Designing a minibinder against the putative deferrochelatase/peroxidase EfeN

The binder covers a surface of EfeN, a protein from Actinomycetota, made up of the helix at the start of the target chain, the exposed edge of the strand that follows, and a neighbouring stretch of sheet rich in aromatic side chains.

The target sequence, which may be one domain of the protein, is: MHAIRNLARVAFGTASVRWSQLGFGRTSSTSTTQDTPRNLFGFKDGTNNIKAEETDVVDEHVWVASGDDQPWMAGGTYLVARRIRMLIEQWDRTVLGEQERVIGRSKGSGAPLSGKTEFDELDFDSKKGHDPVIDVDAHVRLASAQELGGIQILRRGYNFTDGSDGLGHLDAGLFFIAYCRNPQEQFVPMQLNLSRNDAMNEYIQHVGSALFVCPPGLAEGQYWGQGLFT

The starting binder, 84 residues long, is: HYDLILLIISEDGVLMMSFDVKKENVEKFIAEILDELEKNGIEIESYTKYDLGDGRFAVAAKAIDKETGEPVDIFFHVEPDDDN

The binder's second strand pairs with the target's strand edge through backbone hydrogen bonds. Its first helix lies against the target's opening helix and loop, and its sheet covers target Tyr158, Phe175 and Phe212. All structures here are computed, and whether a change helps or harms binding is a prediction that no experiment has checked. Each variant is built on the best design so far, called the reference, and compared with it.

1. What happens when the starting binder receives Gly13→Glu and Ser18→Asp? Both sit in its second strand, where Gly13 only grazes the target and Ser18 pairs with the backbone of target Arg18 and Trp19. The variant ranks better, and both substitutions enter the reference. Glu13 rests against target Phe24, while Asp18 keeps the backbone pairing and adds a salt bridge to target Arg18 and a hydrogen bond to Trp19. Binder Asp12 also gains a backbone hydrogen bond to target Gly25. A closer fit along the strand edge may explain the gain, but this comparison cannot divide the credit.

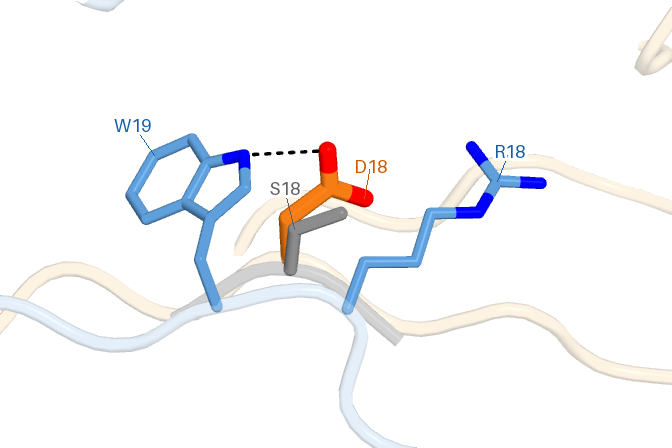
Binder Ser18→Asp is shown with the old side chain in gray, the new one in orange, and target Arg18 and Trp19 in blue. In every panel, a dashed line is a polar contact in that particular model; the text goes by what most predictions agree on, which may be fewer bonds.

2. How does the binder fare with Phe29→Tyr, Tyr50→Lys and Ala60→Glu? Phe29, in the first helix, contacts target Phe12 and Ala15. In the binder's sheet, Tyr50 lies against target Trp72 and Pro215, and Ala60 brushes that same proline. The modelled interaction gets much weaker, so the reference stands. Tyr29 keeps its partners, but Lys50 loses target Pro215, and Glu60 hardly reaches target Cys214 and Pro215. Placing charges beside this nonpolar patch is plausibly costly, though the added hydroxyl at position 29 could also contribute.

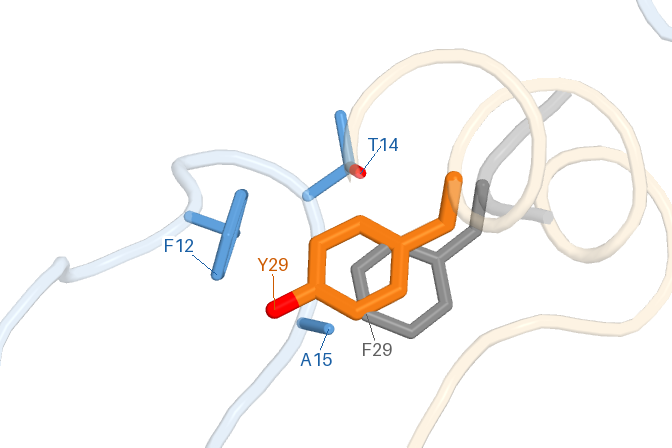
Binder Phe29→Tyr is shown with target Phe12, Thr14 and Ala15.

3. What follows from Asp18→Ser together with Phe29→Leu? Binder Asp18 forms the salt bridge to target Arg18, and Phe29 sits against target Phe12 and Ala15. The pair is predicted to be neutral and is not carried forward. Ser18 gives up the salt bridge but preserves the backbone pairing, and Leu29 reaches the same residues as the ring it replaces. Unless opposing effects cancel, neither the charge at position 18 nor an aromatic ring at position 29 seems essential.

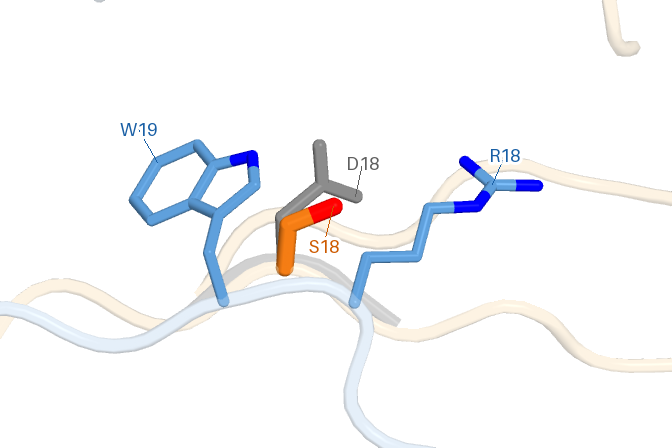
Binder Asp18→Ser appears beside target Arg18 and Trp19.

4. Where do Glu11→Asp, Leu15→Lys and Ala58→Leu leave the design? Binder Glu11, in a loop, has a hydrogen bond through its backbone to target Arg156. Leu15, in the second strand, nestles among target Ile4, Leu7, Ala8 and Leu22, and Ala58, in the fourth, just reaches target Val213. This variant is far inferior by the score and is dropped. Asp11 adds a salt bridge to target Arg156, Lys15 loses target Leu7 and Ala8, and Leu58 presses on target Val213 and Pro215. A positive charge among nonpolar groups or crowding at position 58 could be responsible, and the added contacts do not compensate.

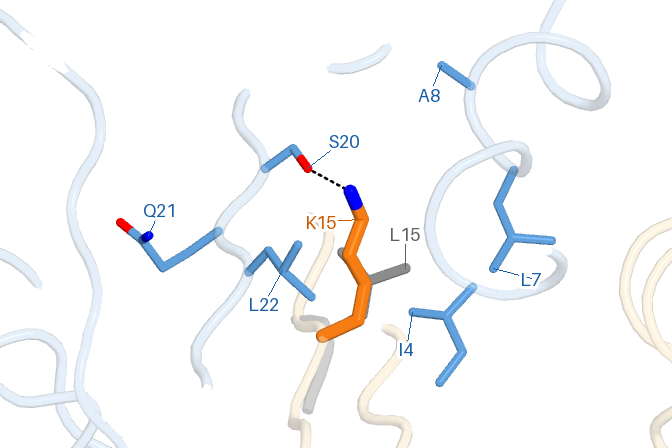
Binder Leu15→Lys is drawn among target Ile4, Leu7, Ala8, Ser20, Gln21 and Leu22.

5. What is the effect of Asp18→Ser when its companion is Glu67→Lys? Binder Asp18 engages target Arg18 and Trp19, whereas Glu67 lies in a loop with no lasting target contact. The ranking is about the same, and the reference is retained. Ser18 still pairs with and lies against both target residues, and Lys67 stays clear of the interface. This comes close to isolating position 18 and suggests that its salt bridge adds little, perhaps because the attraction only repays the cost of stripping water from the charges. By inference, the gain in variant 1 owes more to replacing Gly13.

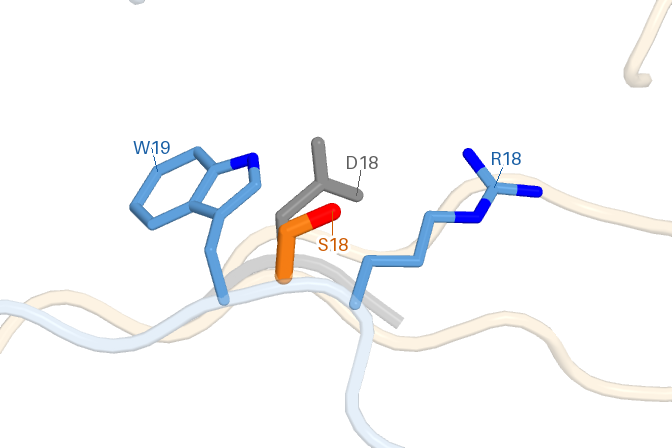
Target Arg18 and Trp19 are drawn next to binder Asp18→Ser.

6. How do Lys62→Pro and Asp73→Asn affect the interface? Binder Lys62, in the fourth strand, touches target Gln222 and hydrogen-bonds to the backbone of Tyr223. Asp73, in the binder's fifth strand, leans on target Trp224. The modelled interaction gets stronger, and both substitutions are kept. Pro62 now contacts target Leu218, Asn73 only skims target Tyr223, and binder Ile9 regains a contact with target Tyr158. Removing two charges may suit this fairly nonpolar end of the site, though neither substitution is tested alone.

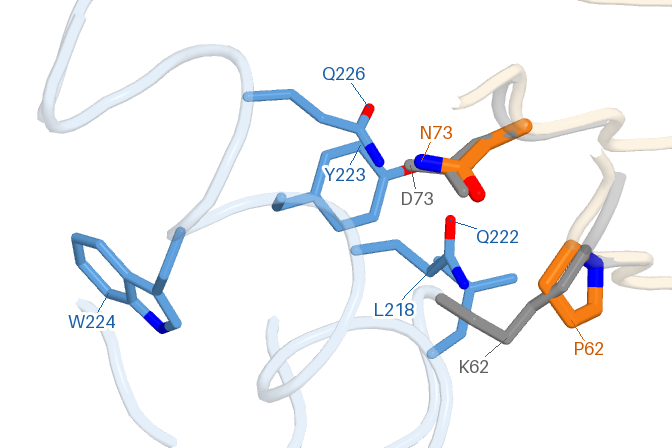
Binder Lys62→Pro and Asp73→Asn are shown with target Leu218, Gln222, Tyr223, Trp224 and Gln226.

7. What comes of Ser10→Tyr with Ile42→Lys? Ser10 ends the binder's first strand and makes a backbone hydrogen bond to target Tyr158, while loop residue Ile42 touches target Ala3. The variant ranks worse and is set aside. Tyr10 has only a glancing contact with target Tyr158, and Lys42 finds no stable partner. Along the first strand, binder Ile5, Ile8 and Ile9 lose their respective contacts with target Phe212, Ile4 and Tyr158. That pattern suggests the bulky tyrosine unseats the strand, although the lysine may share the blame.

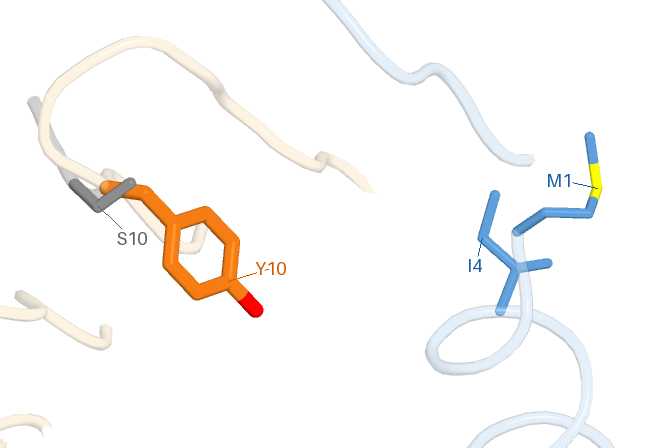
Binder Ser10→Tyr appears with target Met1 and Ile4.

8. How does a variant with Glu11→Pro, Ser46→Thr and Phe75→Leu compare? Binder Glu11 has its backbone bond to target Arg156, and Ser46 sits in a loop off the interface. Phe75, in the fifth strand, meets target Phe212, Cys214 and Leu218. The combination is predicted to be beneficial, and all three substitutions join the reference. Pro11 preserves the backbone bond, Thr46 remains out of contact, and Leu75 lies against target Phe212 and Trp224. Proline may stiffen the turn between the first two strands, and leucine may fit better between the target's rings, but their shares are unknown.

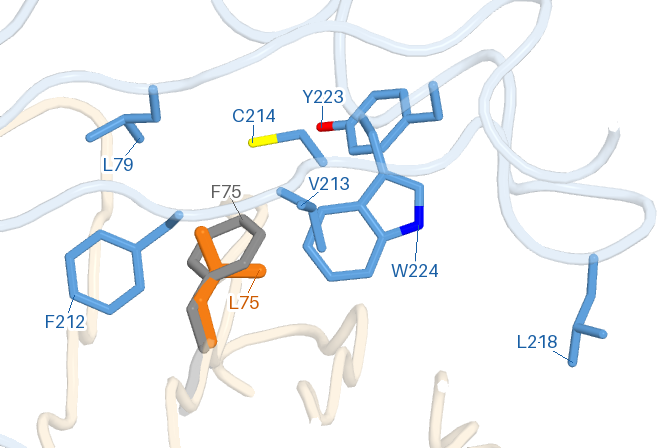
Binder Phe75→Leu is drawn with target Leu79, Phe212, Val213, Cys214, Leu218, Tyr223 and Trp224.

9. What do Leu7→Trp, Asp12→Met and Thr48→Tyr do? The binder's Leu7, in its first strand, fits against target Leu79, Phe175 and Phe212. Asp12 pairs with the backbone of target Gly25, and Thr48, in the third strand, has no regular partner. The result ranks far worse, leaving the reference unchanged. Trp7 additionally reaches target Ala81 and Ile177, Met12 keeps the backbone bond, and Tyr48 finds target Leu218. Meanwhile, binder Ile5 loses target Ala210 and binder Leu15 loses target Leu7. The tryptophan may be too large and shift its neighbours, though the other substitutions cannot be cleared. Touching more of the target need not mean fitting it better.

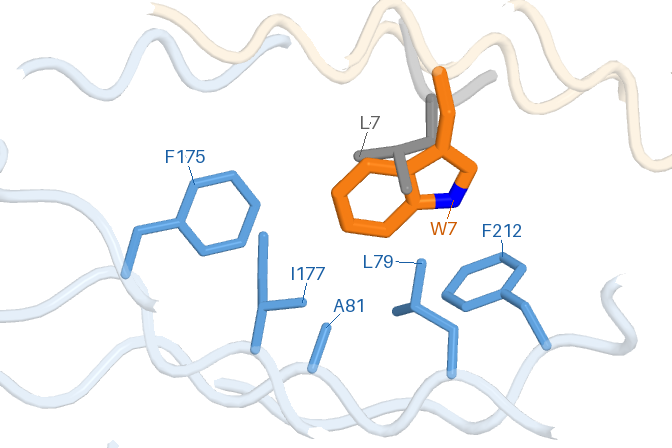
Binder Leu7→Trp is shown among target Leu79, Ala81, Phe175, Ile177 and Phe212.

10. Which way, if either, do Glu13→Pro and Leu52→Ile move the design? In the present reference, binder Glu13 contacts target Met1 and Phe24, hydrogen-bonds to the Met1 backbone and forms a salt bridge with Arg5. Binder Leu52, in the third strand, touches target Trp72. The variant is about level by the score and is not adopted. Pro13 trades the polar links for nonpolar contact with target Ile4 and Leu22 while keeping Met1 and Phe24, and Ile52 still meets target Trp72. Glutamate and proline both fill space that glycine leaves empty, which may matter more here than charge.

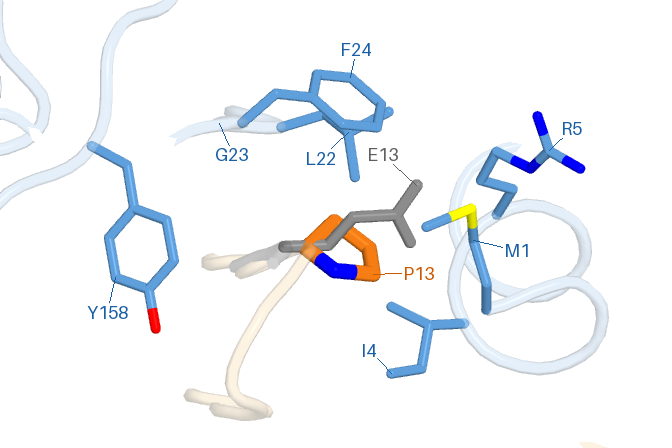
Binder Glu13→Pro appears with target Met1, Ile4, Arg5, Leu22, Gly23, Phe24 and Tyr158.

11. What results from Phe19→Val and Ala58→Ser? Binder Phe19 extends from the second strand to target Phe12, Ala15 and Val17, and Ala58 lies at the fringe of target Val213. The pair is predicted to be deleterious, so neither is kept. Val19 makes a backbone hydrogen bond to target Arg18 but no longer reaches Phe12 or Val17, and Ser58 sits against target Val213. Binder Met16 and Met17 also lose target Phe212 and Ala8, respectively. The smaller valine probably leaves a gap, though a hydroxyl facing a nonpolar side chain at position 58 may also be unfavorable.

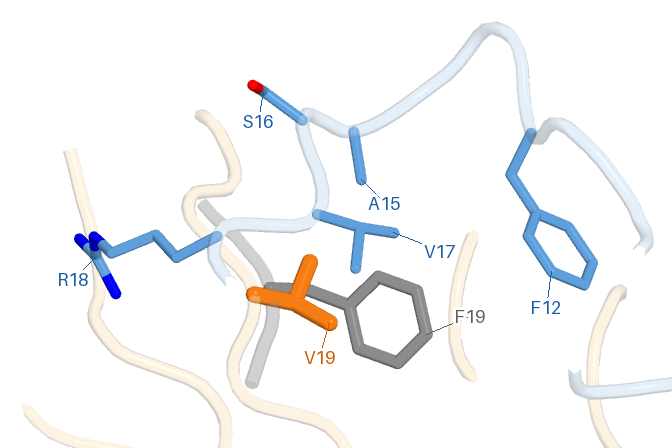
Binder Phe19→Val is drawn beside target Phe12, Ala15, Ser16, Val17 and Arg18.

12. How does the design respond to Asp18→Glu and Leu37→Met? Binder Asp18 bonds to target Arg18 and Trp19, and Leu37, in the first helix, rests on target Leu7. The modelled interaction hardly changes, and the reference stays. Glu18 reproduces the aspartate's contacts, while Met37 only brushes target Ala3 and Leu7. Serine, aspartate and glutamate all appear acceptable at position 18, as expected if its main contribution comes from the backbone.

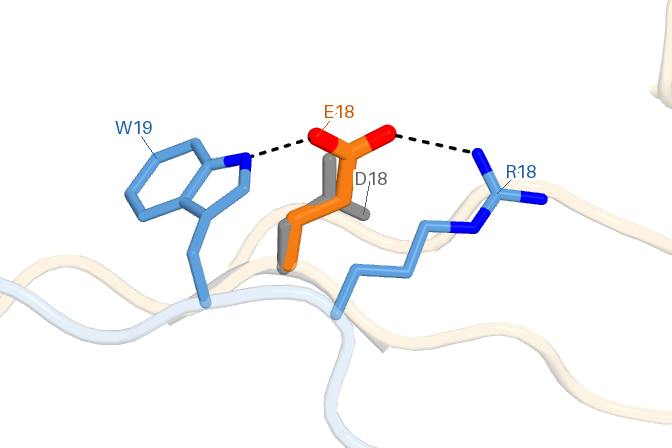
Binder Asp18→Glu is shown with target Arg18 and Trp19.

13. What is the outcome of Ile5→Leu, Ile42→Leu and Leu52→Ile? Binder Ile5, in the first strand, contacts target Ala210 and Phe212, Ile42 meets target Ala3, and Leu52 meets target Trp72. The variant ranks about even with the reference and does not replace it. Leu5 keeps target Phe212 and exchanges Ala210 for Trp19, and the other two positions retain their partners. These sites seem to accept different branching in a nonpolar side chain of the same size.

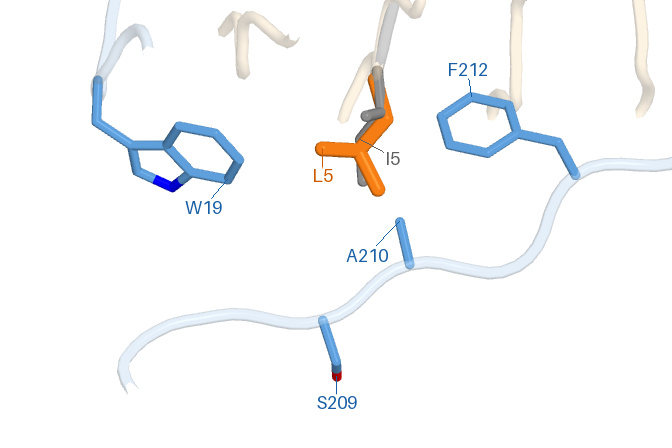
Binder Ile5→Leu appears with target Trp19, Ser209, Ala210 and Phe212.

14. How do Leu15→Glu and Phe29→Met fare? Binder Leu15 touches target Ile4, Leu7, Ala8 and Leu22, and Phe29 touches target Phe12 and Ala15. The change is predicted to be neutral, and the reference holds. Met29 keeps both partners, but Glu15 retains only target Leu22, and binder Ile42 loses target Ala3. The contacts do not explain why these losses cost so little. Lost packing at position 15 is therefore unlikely to account for variant 4 by itself, which points instead to the lysine's positive charge or the accompanying substitutions.

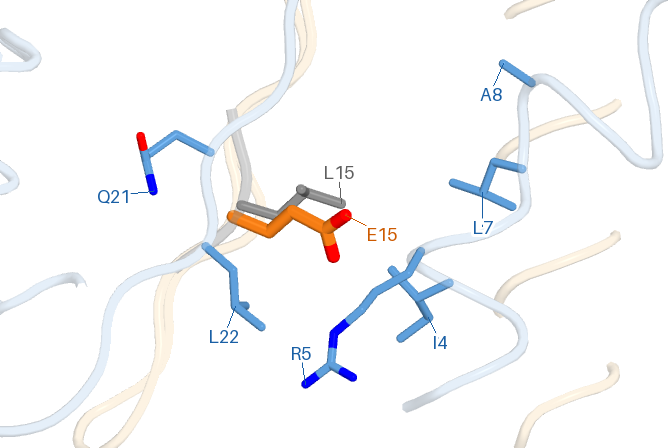
Binder Leu15→Glu is drawn among target Ile4, Arg5, Leu7, Ala8, Gln21 and Leu22.

15. What does Asp18→Ser do in combination with Ala61→Val? Binder Asp18 has its salt bridge to target Arg18, and Ala61, in the fourth strand, grazes target Trp224. The variant is neither clearly superior nor inferior by the score, and it is not taken up. Ser18 maintains the strand pairing, and Val61 has no persistent target contact. This again suggests that the acid at position 18 is dispensable, and that position 61 contributes little directly.

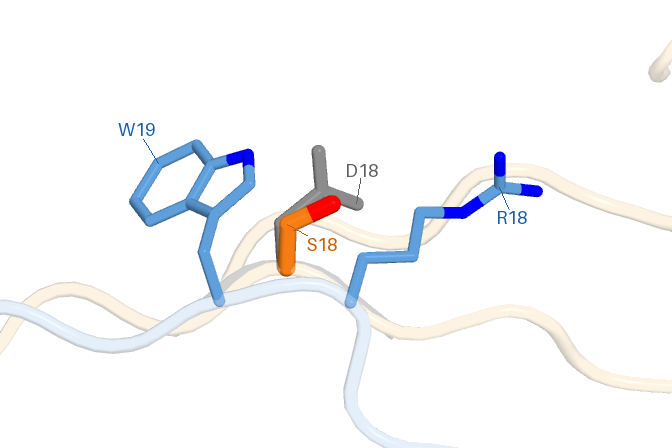
Binder Asp18→Ser is shown alongside target Arg18 and Trp19.

The best design overall is variant 8, which ranks far better than the start and has a confidently predicted interface. It carries Glu11→Pro, Gly13→Glu, Ser18→Asp, Ser46→Thr, Lys62→Pro, Asp73→Asn and Phe75→Leu.

Its sequence is: HYDLILLIISPDEVLMMDFDVKKENVEKFIAEILDELEKNGIEIETYTKYDLGDGRFAVAAPAIDKETGEPVNILFHVEPDDDN

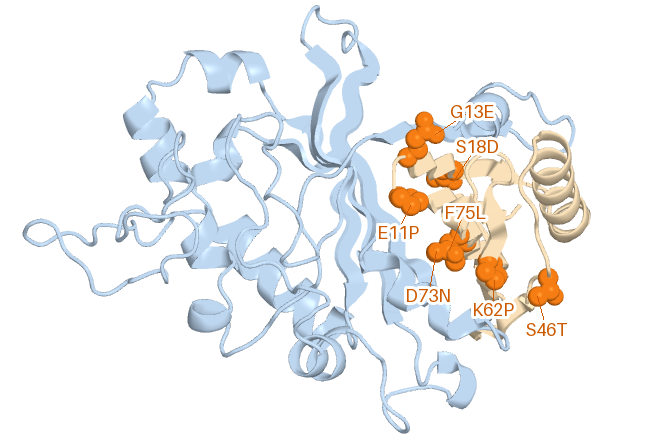
The whole final complex is shown with the target in pale blue, the binder in pale orange, and the side chains that differ from the start as orange spheres.

Against this target, the predictions favor a binder strand, here positions 14 to 20, that pairs with the backbone of target residues 16 to 23 and has nonpolar side chains on both faces. On one side, binder Val14 and Met16 join Ile5, Leu7, Ile9 and Leu75 in covering the sheet around target Tyr158, Phe175 and Phe212. On the other, binder Met17, Phe19 and the first helix meet the target's opening helix and loop. Position 19 appears to want a large hydrophobic group, whereas position 29 accepts phenylalanine, leucine or methionine, and position 18 accepts serine or either acid.

The predictions also favor a residue at binder position 13 that reaches target Phe24, proline at 11 together with leucine at 75, and uncharged residues at 62 and 73 near target Trp224. They disfavor designs with bulky aromatics at binder positions 7 or 10, lysine at 15 or 42, charges at 50 and 60, valine at 19, or leucine or serine in place of Ala58. Each of these was tried alongside other substitutions, so they are best treated as likely hazards whose individual costs remain uncertain.